The target was a PAS domain-containing protein from Streptomyces.

Target sequence: MRLEMFDPAPISVVVTQGPEHRLAYMNAVYRSTFGDRPLGRTVRDAFPDLAQSGYFDIFDRVFTSGTAEVLTGVPVDLVYPGASHQVTRYFTFSMSHATTSDGRHGVLGVIVEVTEQVTAAERIRVLSEERRRAWNGCAGTPRRPSTVRWKPSATHSSPTS

Starting minibinder sequence: MELDKEIKKIVKKAKKKSDKLFERLEKQEDRMDSNPPKELQGDDIYPEFLKLFKQVKDQIKLIRKRFEKQLEELEEENKEEEEKEKKKKK

Modelled complex:
């Protein structure tokens, strides 16, 4: 048995069933990332923090249209497992209609976290500017770092305000 | 003053973390092709999973290209600012 078999896979998988999007399956990576939610609960009930995000409308569209939607580097604001407050993490995910082995219609989602790739360049730029200011003796008010928001792909838009 | 070297070291570390993500995704794909999880073992759901996984991988490749370009621009910007500061001291 190789050590690599215990290195966690970076892919989260979720399956819902029915028009209310009831959780039917979550792999271990999904549960450790987003929290262990009871099966049978709707996605709206499981993630009340995301009520204003527009992500649940994606489930509705995918379920009825049969067309996959891909979201690239989008922010997800949650109190993640082990955290004491809400933080933003960034994910790329693809969702489509699927029929499970019991014949029920649902939504299949495949998700990978990309927080480091989305945020690292801006964090390094801010750090470089702070160190340059200290070097030049400029003790001004720290500039607020830009948070890079990754726009959804052309196959999806988030209409929330 | 070694600010340029420090930034290069941080950039190299960030790039290494990004490369590791791709390596893990490739290993996961190999395991899925050979031994899919039982919840995804269905004539209808398994092909759909493979399609979605490919779509996510394609988007992450685009993120990787943009990330690497951003890191290159950062290194060039930092080098130019260091040169300006040296000229100001004279």
């Amino acid at each position: 048995m190789r050590l690599e078999m215990f290195d966690p896979a970076p892919i989260s998988v979720v399956v819902t069933q029915g028009p209310e999007h009831r959780l039917a399956y979550m792999n271990a990576v999904y549960r450790s990332t987003f929290g262990d939610r009871p099966l049978g609960r709707t996605v709206r009930d499981a993630f009340p923090d995301l009520a204003q995000s527009g992500y649940f409308d994606i489930f509705d569209r995918v379920f009825t249209s049969g067309t996959a939607e891909v979201l690239t580097g989008v922010p997800v604001d949650l109190v993640y497992p082990g955290a004491s407050h809400q933080v933003t993490r960034y994910f790329t995910f693809s969702m489509s209609h699927a029929t499970t082995s019991d014949g029920r219609h649902g939504v299949l989602g495949v998700i990978v976290e990309v927080t480091e790739q989305v945020t690292a360049a801006e964090r390094i730029r801010v750090l470089s500017e702070e160190r340059r200011r200290a070097w030049n003796g400029c003790a001004g008010t720290p500039r607020r770092p830009s948070t890079v928001r990754w726009k959804p792909s052309a196959t999806h838009s988030s209409p929330t305000s | 003053m070694e600010l340029d070297k420090e930034i290069k070291k941080i950039v190299k570390k960030a790039k290494k973390k990004s490369d590791k993500l791709f390596e893990r995704l490739e290993k996961q794909e190999d395991r899925m092709d050979s031994n899919p999880p039982k919840e995804l073992q269905g004539d209808d759901i398994y092909p759909e999973f493979l399609k979605l996984f490919k779509q996510v991988k394609d988007q992450i490749k685009l993120i990787r290209k943009r990330f690497e370009k951003q890191l290159e621009e950062l290194e060039e910007e930092n080098k130019e600012e260091e040169e300006k500061e040296k000229k100001k001291k004279k």

All structures and effects on binding described here were computed, and none was measured.

## Mutant 1

Four binder residues were substituted: Met1 to Leu, Ile63 to Leu, Arg66 to Glu and Asn78 to Asp. In the second helix, Ile63 had rested against target Thr72, Val114 and Gln117, and Asn78 had hydrogen-bonded to target Ser128 and Arg132; the other two made no lasting contact.

The combination was predicted to be beneficial and became the current lead. Leu63 retained only target Gln117, and Asp78 lost its partners. However, the binder shifted, bringing its Glu6 and Ile7 onto target Leu127, and this repositioning may have outweighed the local losses.

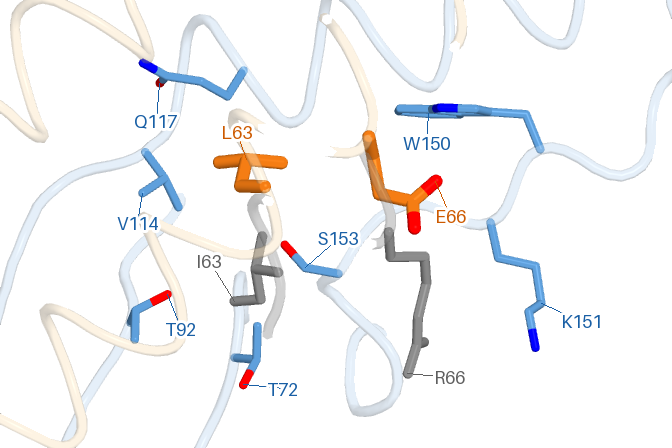
Ile63 to Leu and Arg66 to Glu near target Thr72, Val114 and Gln117, with old side chains in gray, new ones in orange and target residues in blue. In every panel, a dashed line is a polar contact in that particular model; the text follows the consensus of the predictions, so the two can differ.

## Mutant 2

The substitutions were Asp4 to Tyr, Gln55 to Met, Phe67 to Leu and Glu81 to Phe. Asp4 had formed a salt bridge with target Arg131, Gln55 a hydrogen bond with target Ser94, and Phe67 contacts with target Gln117, Ala121 and Ile124. Glu81 had been free.

Predicted affinity fell sharply. Both polar interactions disappeared, and Leu67 reached only target Gln117. New packing of Met55 on target Ala68 and Phe81 on target Trp135 apparently could not compensate.

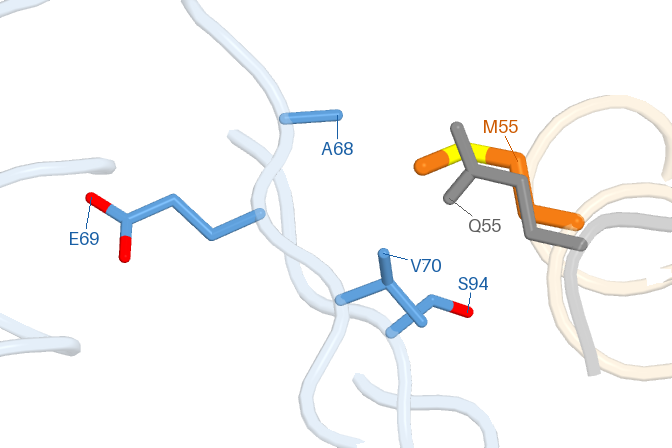
Gln55 to Met beside target Ala68, Val70 and Ser94.

## Mutant 3

Arg31 to Leu, Leu52 to Tyr, Phe67 to Ser and Glu73 to Asn were introduced together. Leu52 had lain on the target sheet, across Ser94, Met95, Ser96, Leu108 and Val110, and Phe67 against the target helix. Arg31 and Glu73 had only grazed the surface.

This mutant was a far poorer predicted binder. Tyr52 left target Leu108 and Val110, binder Glu48 lost its hydrogen bond to target Ser96, and Ser67 made no stable contact. The tyrosine was probably too bulky for its site, and the serine too short.

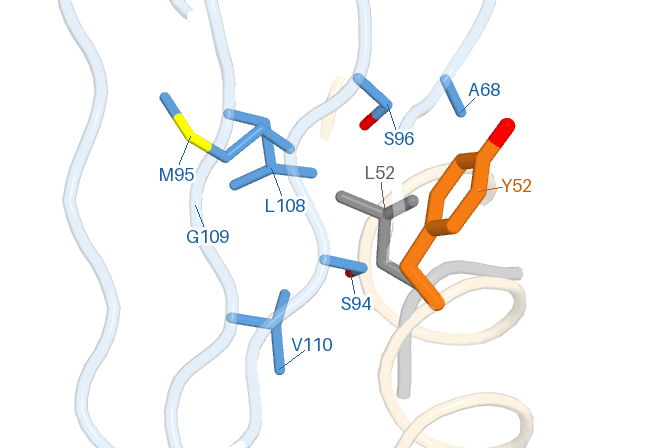
Leu52 to Tyr among target Ser94, Ser96, Leu108 and Val110.

## Mutant 4

This mutant combined Glu6 to Met with Leu63 to Ser. Glu6 had paired with target Arg123 and leaned on target Leu127, while Leu63 had touched target Gln117.

The pair was predicted to be neutral and was not retained. Met6 preserved the packing without the salt bridge, and Ser63 lay against target Trp150 and Lys151. Neither original side chain therefore seemed essential.

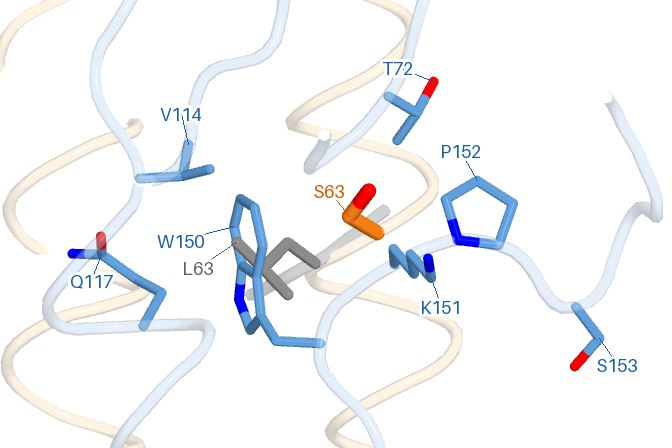
Leu63 to Ser near target Gln117, Trp150 and Lys151.

## Mutant 5

The changes were Leu3 to Ile, Ile45 to Leu, Gln55 to Lys and Phe67 to Leu. On the target, Leu3 had contacted Glu130 and Arg131, Ile45 had contacted Val15, and Gln55 and Phe67 had engaged Ser94 and the helix, respectively.

The calculation disfavored this set. Although Ile3 added target Leu127, Leu45 only skimmed the sheet, Lys55 lost the hydrogen bond and Leu67 disengaged. Any of these losses could have contributed.

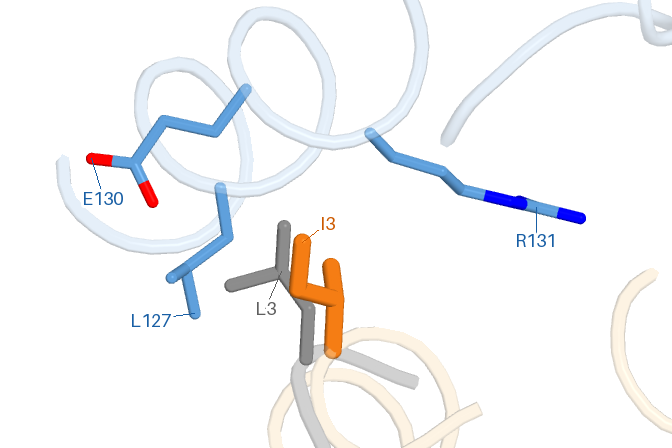
Leu3 to Ile beside target Leu127, Glu130 and Arg131.

## Mutant 6

Leu3 to Tyr, Lys27 to Arg, Phe53 to Ile and Phe67 to Leu were tested next. Leu3 and Phe67 had both sat on the target helix, and Phe53 on target Ile11; Lys27 had no regular partner.

These substitutions were expected to reduce affinity. Ile53 still met target Ile11, but the binder moved, placing Tyr3 on target Leu127 and Leu67 on target Ala120 and Ala121. Both Leu67 and binder Ile10 were out of contact with target Ile124, suggesting a looser fit along the helix.

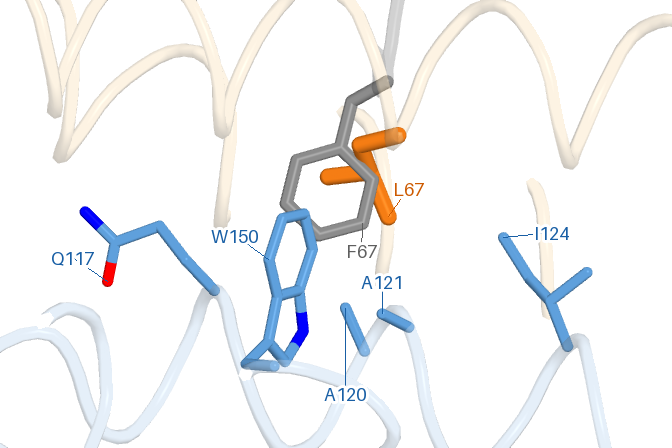
Phe67 to Leu facing target Gln117, Ala120, Ala121 and Ile124.

## Mutant 7

Two residues of the binder's first helix were altered, Val11 to Leu and Met32 to Ile. Val11 had touched target Ile124, whereas Met32 had stayed clear of the target.

Predicted affinity rose, and both substitutions were carried forward in the current lead. Leu11 remained on target Ile124, and Ile32 made no contact. Elsewhere, binder Leu25 gained target Ile11, and binder Gln28 hydrogen-bonded to that residue's backbone, while a few other contacts lapsed. The helix may have settled better against the target loop, although neither substitution could be credited alone.

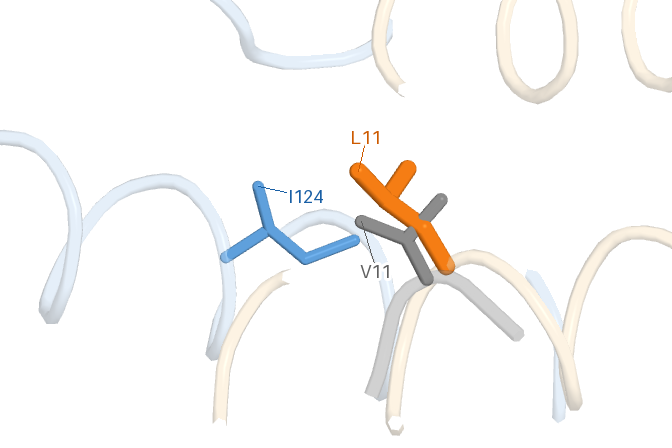
Val11 to Leu against target Ile124.

## Mutant 8

In the same helix, Lys13 to Glu accompanied Ala14 to Val. Lys13 had no consistent contact, and Ala14 had just brushed target Ala120.

Predicted affinity was essentially unchanged, so the current lead stood. Val14 packed against target Gln117 and Ala120, while Glu13 remained free. There seemed to be room for a slightly larger side chain at position 14, with no evident reward for filling it.

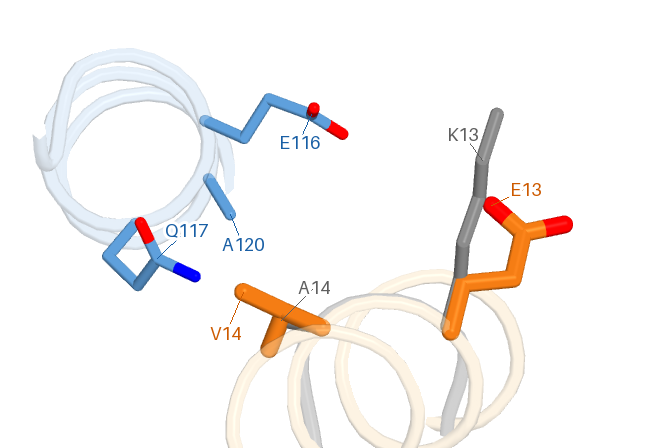
Ala14 to Val and Lys13 to Glu near target Glu116, Gln117 and Ala120.

## Mutant 9

Phe67 to Leu was paired with Glu73 to Asn. In the current lead, Phe67 had rested on target Gln117, and Glu73 had lacked a partner.

The calculation strongly disfavored the pair. Leu67 lost contact, Asn73 scarcely reached target Lys151, and distant binder residues Leu25 and Gln28 gave up some packing on the target loop. Because every mutant lacking Phe67 had fared poorly, loss of the aromatic ring was the likelier cause, though Asn73 could not be excluded.

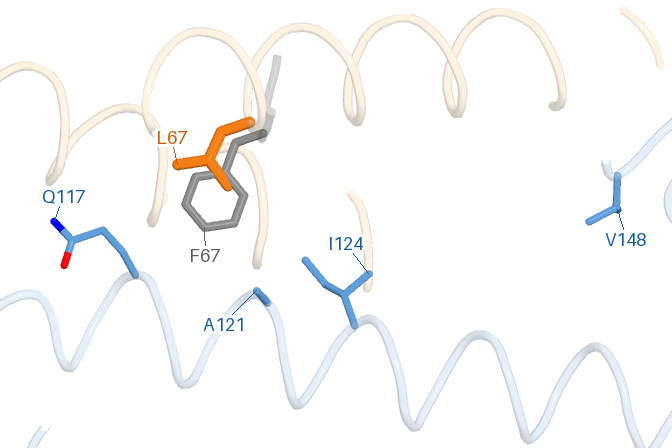
Phe67 to Leu near target Gln117, Ala121 and Ile124.

## Mutant 10

This mutant carried Glu6 to Pro, Ala14 to Arg, Leu52 to Phe and Gln55 to Thr. Glu6 had bridged to target Arg123, Ala14 had lain close to target Ala120, and Leu52 and Gln55 had met the sheet around target Ser94.

The effect was predicted to be severely deleterious. No reliable binding arrangement emerged, so new contacts could not be assigned. Proline may have disrupted the first helix, and arginine or phenylalanine may have crowded the interface.

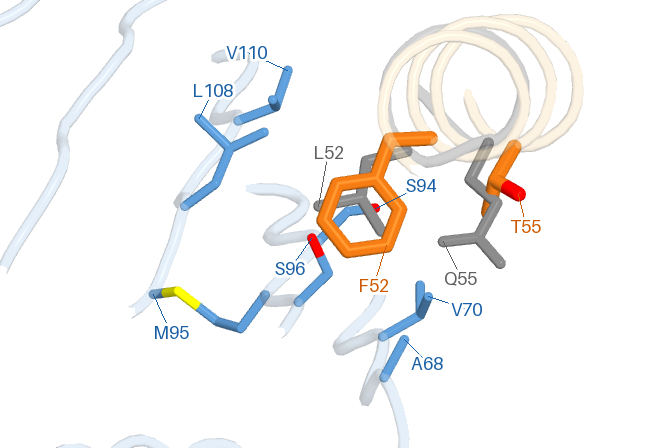
Leu52 to Phe and Gln55 to Thr, with target Val70, Ser94, Ser96 and Val110.

## Mutant 11

Ile10 to Thr, Leu40 to Phe, Leu52 to Ile and Gln55 to Glu were combined. Ile10 had covered target Ala120, Arg123 and Ile124, and Leu40, in the binder's loop, had lightly touched the sheet. Leu52 and Gln55 had shared target Ser94.

The result was a poorer predicted binder. Thr10 kept the same neighbors and Phe40 met target Val13, but Ile52 left target Met95 and Ser96, and Glu55 lost the hydrogen bond. Glutamate lacks glutamine's donor group, which may have mattered here.

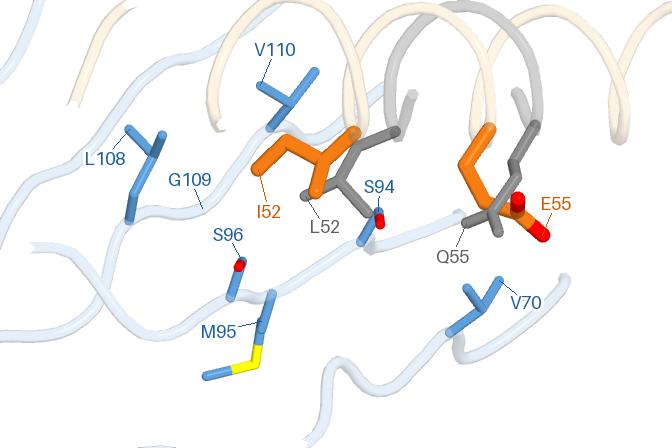
Leu52 to Ile and Gln55 to Glu over target Val70, Ser94 and Val110.

## Mutant 12

The substitutions were Leu11 to Met and Gln59 to Ala. Leu11 had contacted target Ile124; Gln59 had lain against target Val70 and Thr92 and hydrogen-bonded to target Thr72.

Predicted affinity fell. Met11 maintained its contact, whereas Ala59 hardly reached even target Thr92. Removing the glutamine, whose length and amide suited this threonine-bearing patch, was the more plausible explanation.

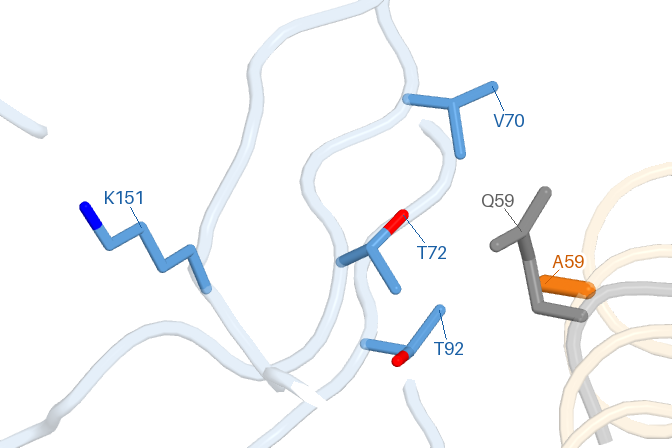
Gln59 to Ala opposite target Val70, Thr72 and Thr92.

## Mutant 13

Arg31 to Lys was made alongside Leu52 to Asn. Arg31 had made glancing contact with target Ala9, and Leu52 had spanned the serines and hydrophobic residues of the target sheet.

The calculation neither favored nor disfavored this mutant, and it was set aside. Lys31 was free. Asn52 hydrogen-bonded to target Ser94, Ser96 and the Met95 backbone, while binder Gln55 lost its own bond to Ser94. The new bonds probably offset the losses, suggesting that this site accepted a polar residue of about leucine's size.

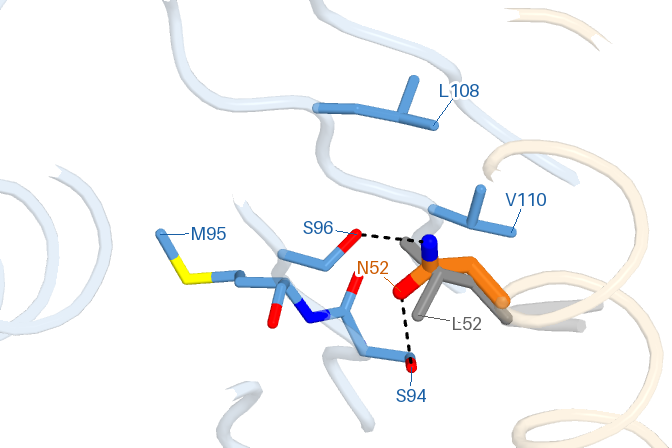
Leu52 to Asn beside target Ser94, Met95 and Ser96.

## Mutant 14

Leu3 to Trp and Asp4 to Tyr were combined with Leu40 to Met and Gln41 to Gly. Leu3 and Asp4 had both engaged target Arg131, the latter through a salt bridge; the two loop residues had been marginal to the interface.

The set was predicted to be deleterious. Trp3 added target Ala134 and Met40 added target Tyr25, but Tyr4 replaced the salt bridge with a hydrogen bond, and binder Gln28 lost its bond to the target Ile11 backbone. Extra bulk was apparently a poor exchange for these interactions.

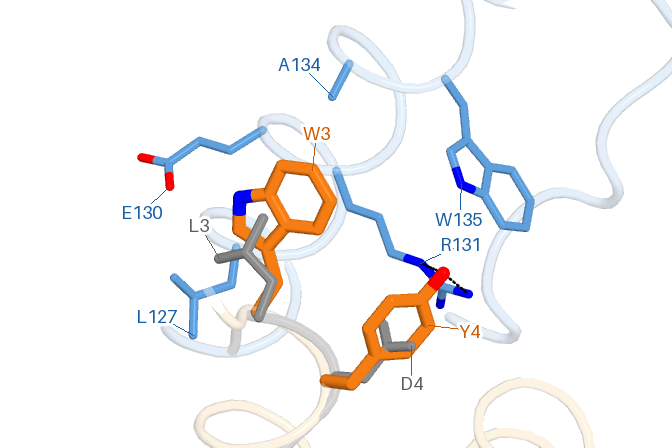
Leu3 to Trp and Asp4 to Tyr near target Glu130, Arg131 and Ala134.

## Mutant 15

This mutant joined Gln28 to Glu with Lys84 to Phe. Gln28 had lain along target Ala9, Pro10 and Ile11, hydrogen-bonding to the backbone of Ile11. Lys84 had been outside the interface.

No appreciable change in affinity was expected, and the current lead was kept. Glu28 preserved the packing without the hydrogen bond, and Phe84 found no partner. That bond thus appeared dispensable, making it an unlikely sole explanation for earlier outcomes.

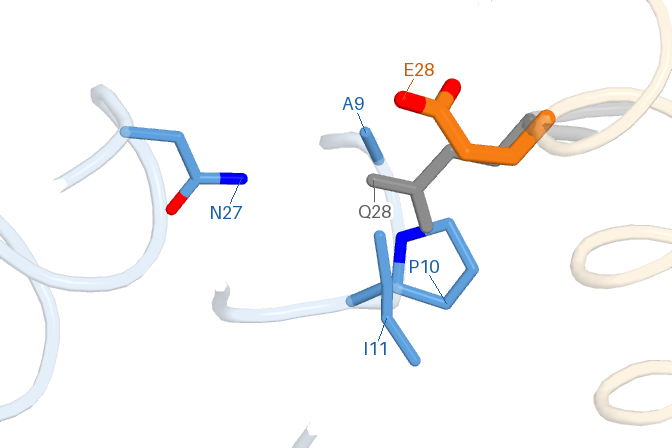
Gln28 to Glu along target Ala9, Pro10 and Ile11.

## Mutant 16

The changes were Leu3 to Gln, Phe49 to Trp, Leu52 to Lys and Lys69 to Glu. Leu3 had met target Glu130 and Arg131, Phe49 had covered target Val13 and Val110, and Leu52 had occupied the adjacent sheet. Lys69 had been unengaged.

Together they were expected to reduce affinity. Trp49 and Lys52 kept their neighbors, but Gln3 largely withdrew, and binder Glu48 lost packing on target Ser96 and Leu108. Burying lysine's charge beside a larger ring may have been costly.

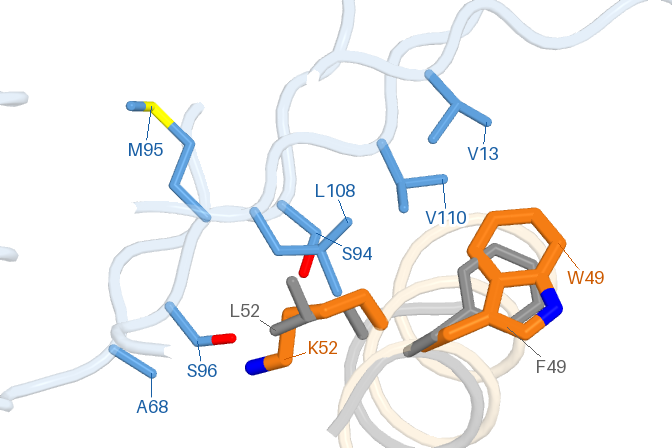
Leu52 to Lys and Phe49 to Trp over target Val13, Leu108 and Val110.

## Mutant 17

Leu3 to Val, Leu21 to Gly, Leu25 to Pro and Lys69 to Gln were introduced. Leu21 and Leu25 had flanked target Pro10, also reaching target Val112 and Ile11, respectively. Leu3 had sat on the target helix, and Lys69 had been free.

Predicted affinity dropped steeply. The binder shifted, leaving Gly21 without contact, Pro25 on target Pro8 and Val3 on target Leu127. Glycine and proline probably both removed hydrophobic packing and destabilized the first helix.

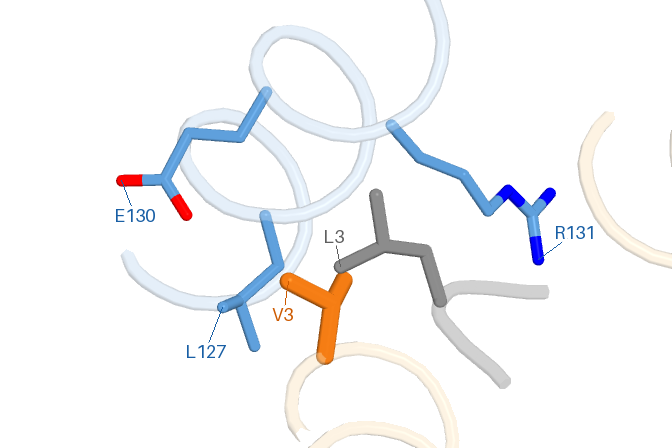
Leu3 to Val near target Leu127, Glu130 and Arg131.

## The preferred design and the target's requirements

Mutant 7 was the best design overall, a far better predicted binder than the starting sequence, with a confidently modelled interface. It carried Met1 to Leu, Val11 to Leu, Met32 to Ile, Ile63 to Leu, Arg66 to Glu and Asn78 to Asp.

Final sequence: LELDKEIKKILKKAKKKSDKLFERLEKQEDRIDSNPPKELQGDDIYPEFLKLFKQVKDQIKLLRKEFEKQLEELEEEDKEEEEKEKKKKK

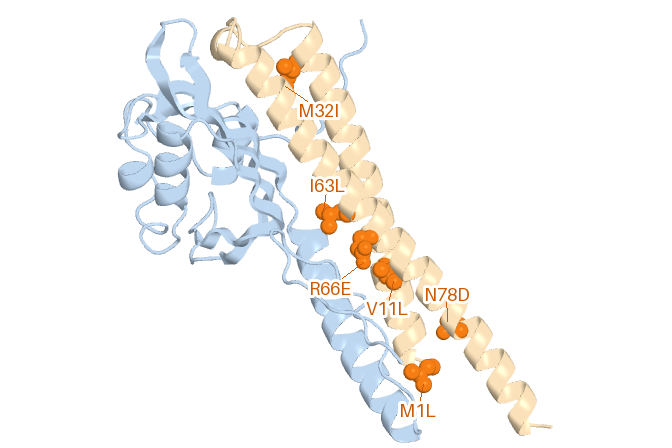
The final complex, with the target in pale blue, the binder in pale orange and side chains that differ from the start as orange spheres.

Most substitutions were made in groups, so positional preferences remained inferences. Along the target helix, the predictions favored binder Leu3 and an acidic Asp4 at Arg131, aliphatic residues at binder positions 10 and 11 against Ile124, and binder Phe67 at Gln117. The target loop around Pro10 appeared best served by binder Leu21 and Leu25.

On the target sheet, the predictions favored binder Phe49 over Val110, a compact leucine or asparagine at position 52, and glutamines at 55 and 59, within hydrogen-bonding reach of target Ser94 and Thr72. Binder positions 6, 14, 28 and 63 tolerated some change. The calculation disfavored mutants with a smaller residue at 67 or 59, an aromatic or charged residue at 52, or proline or glycine within the first helix.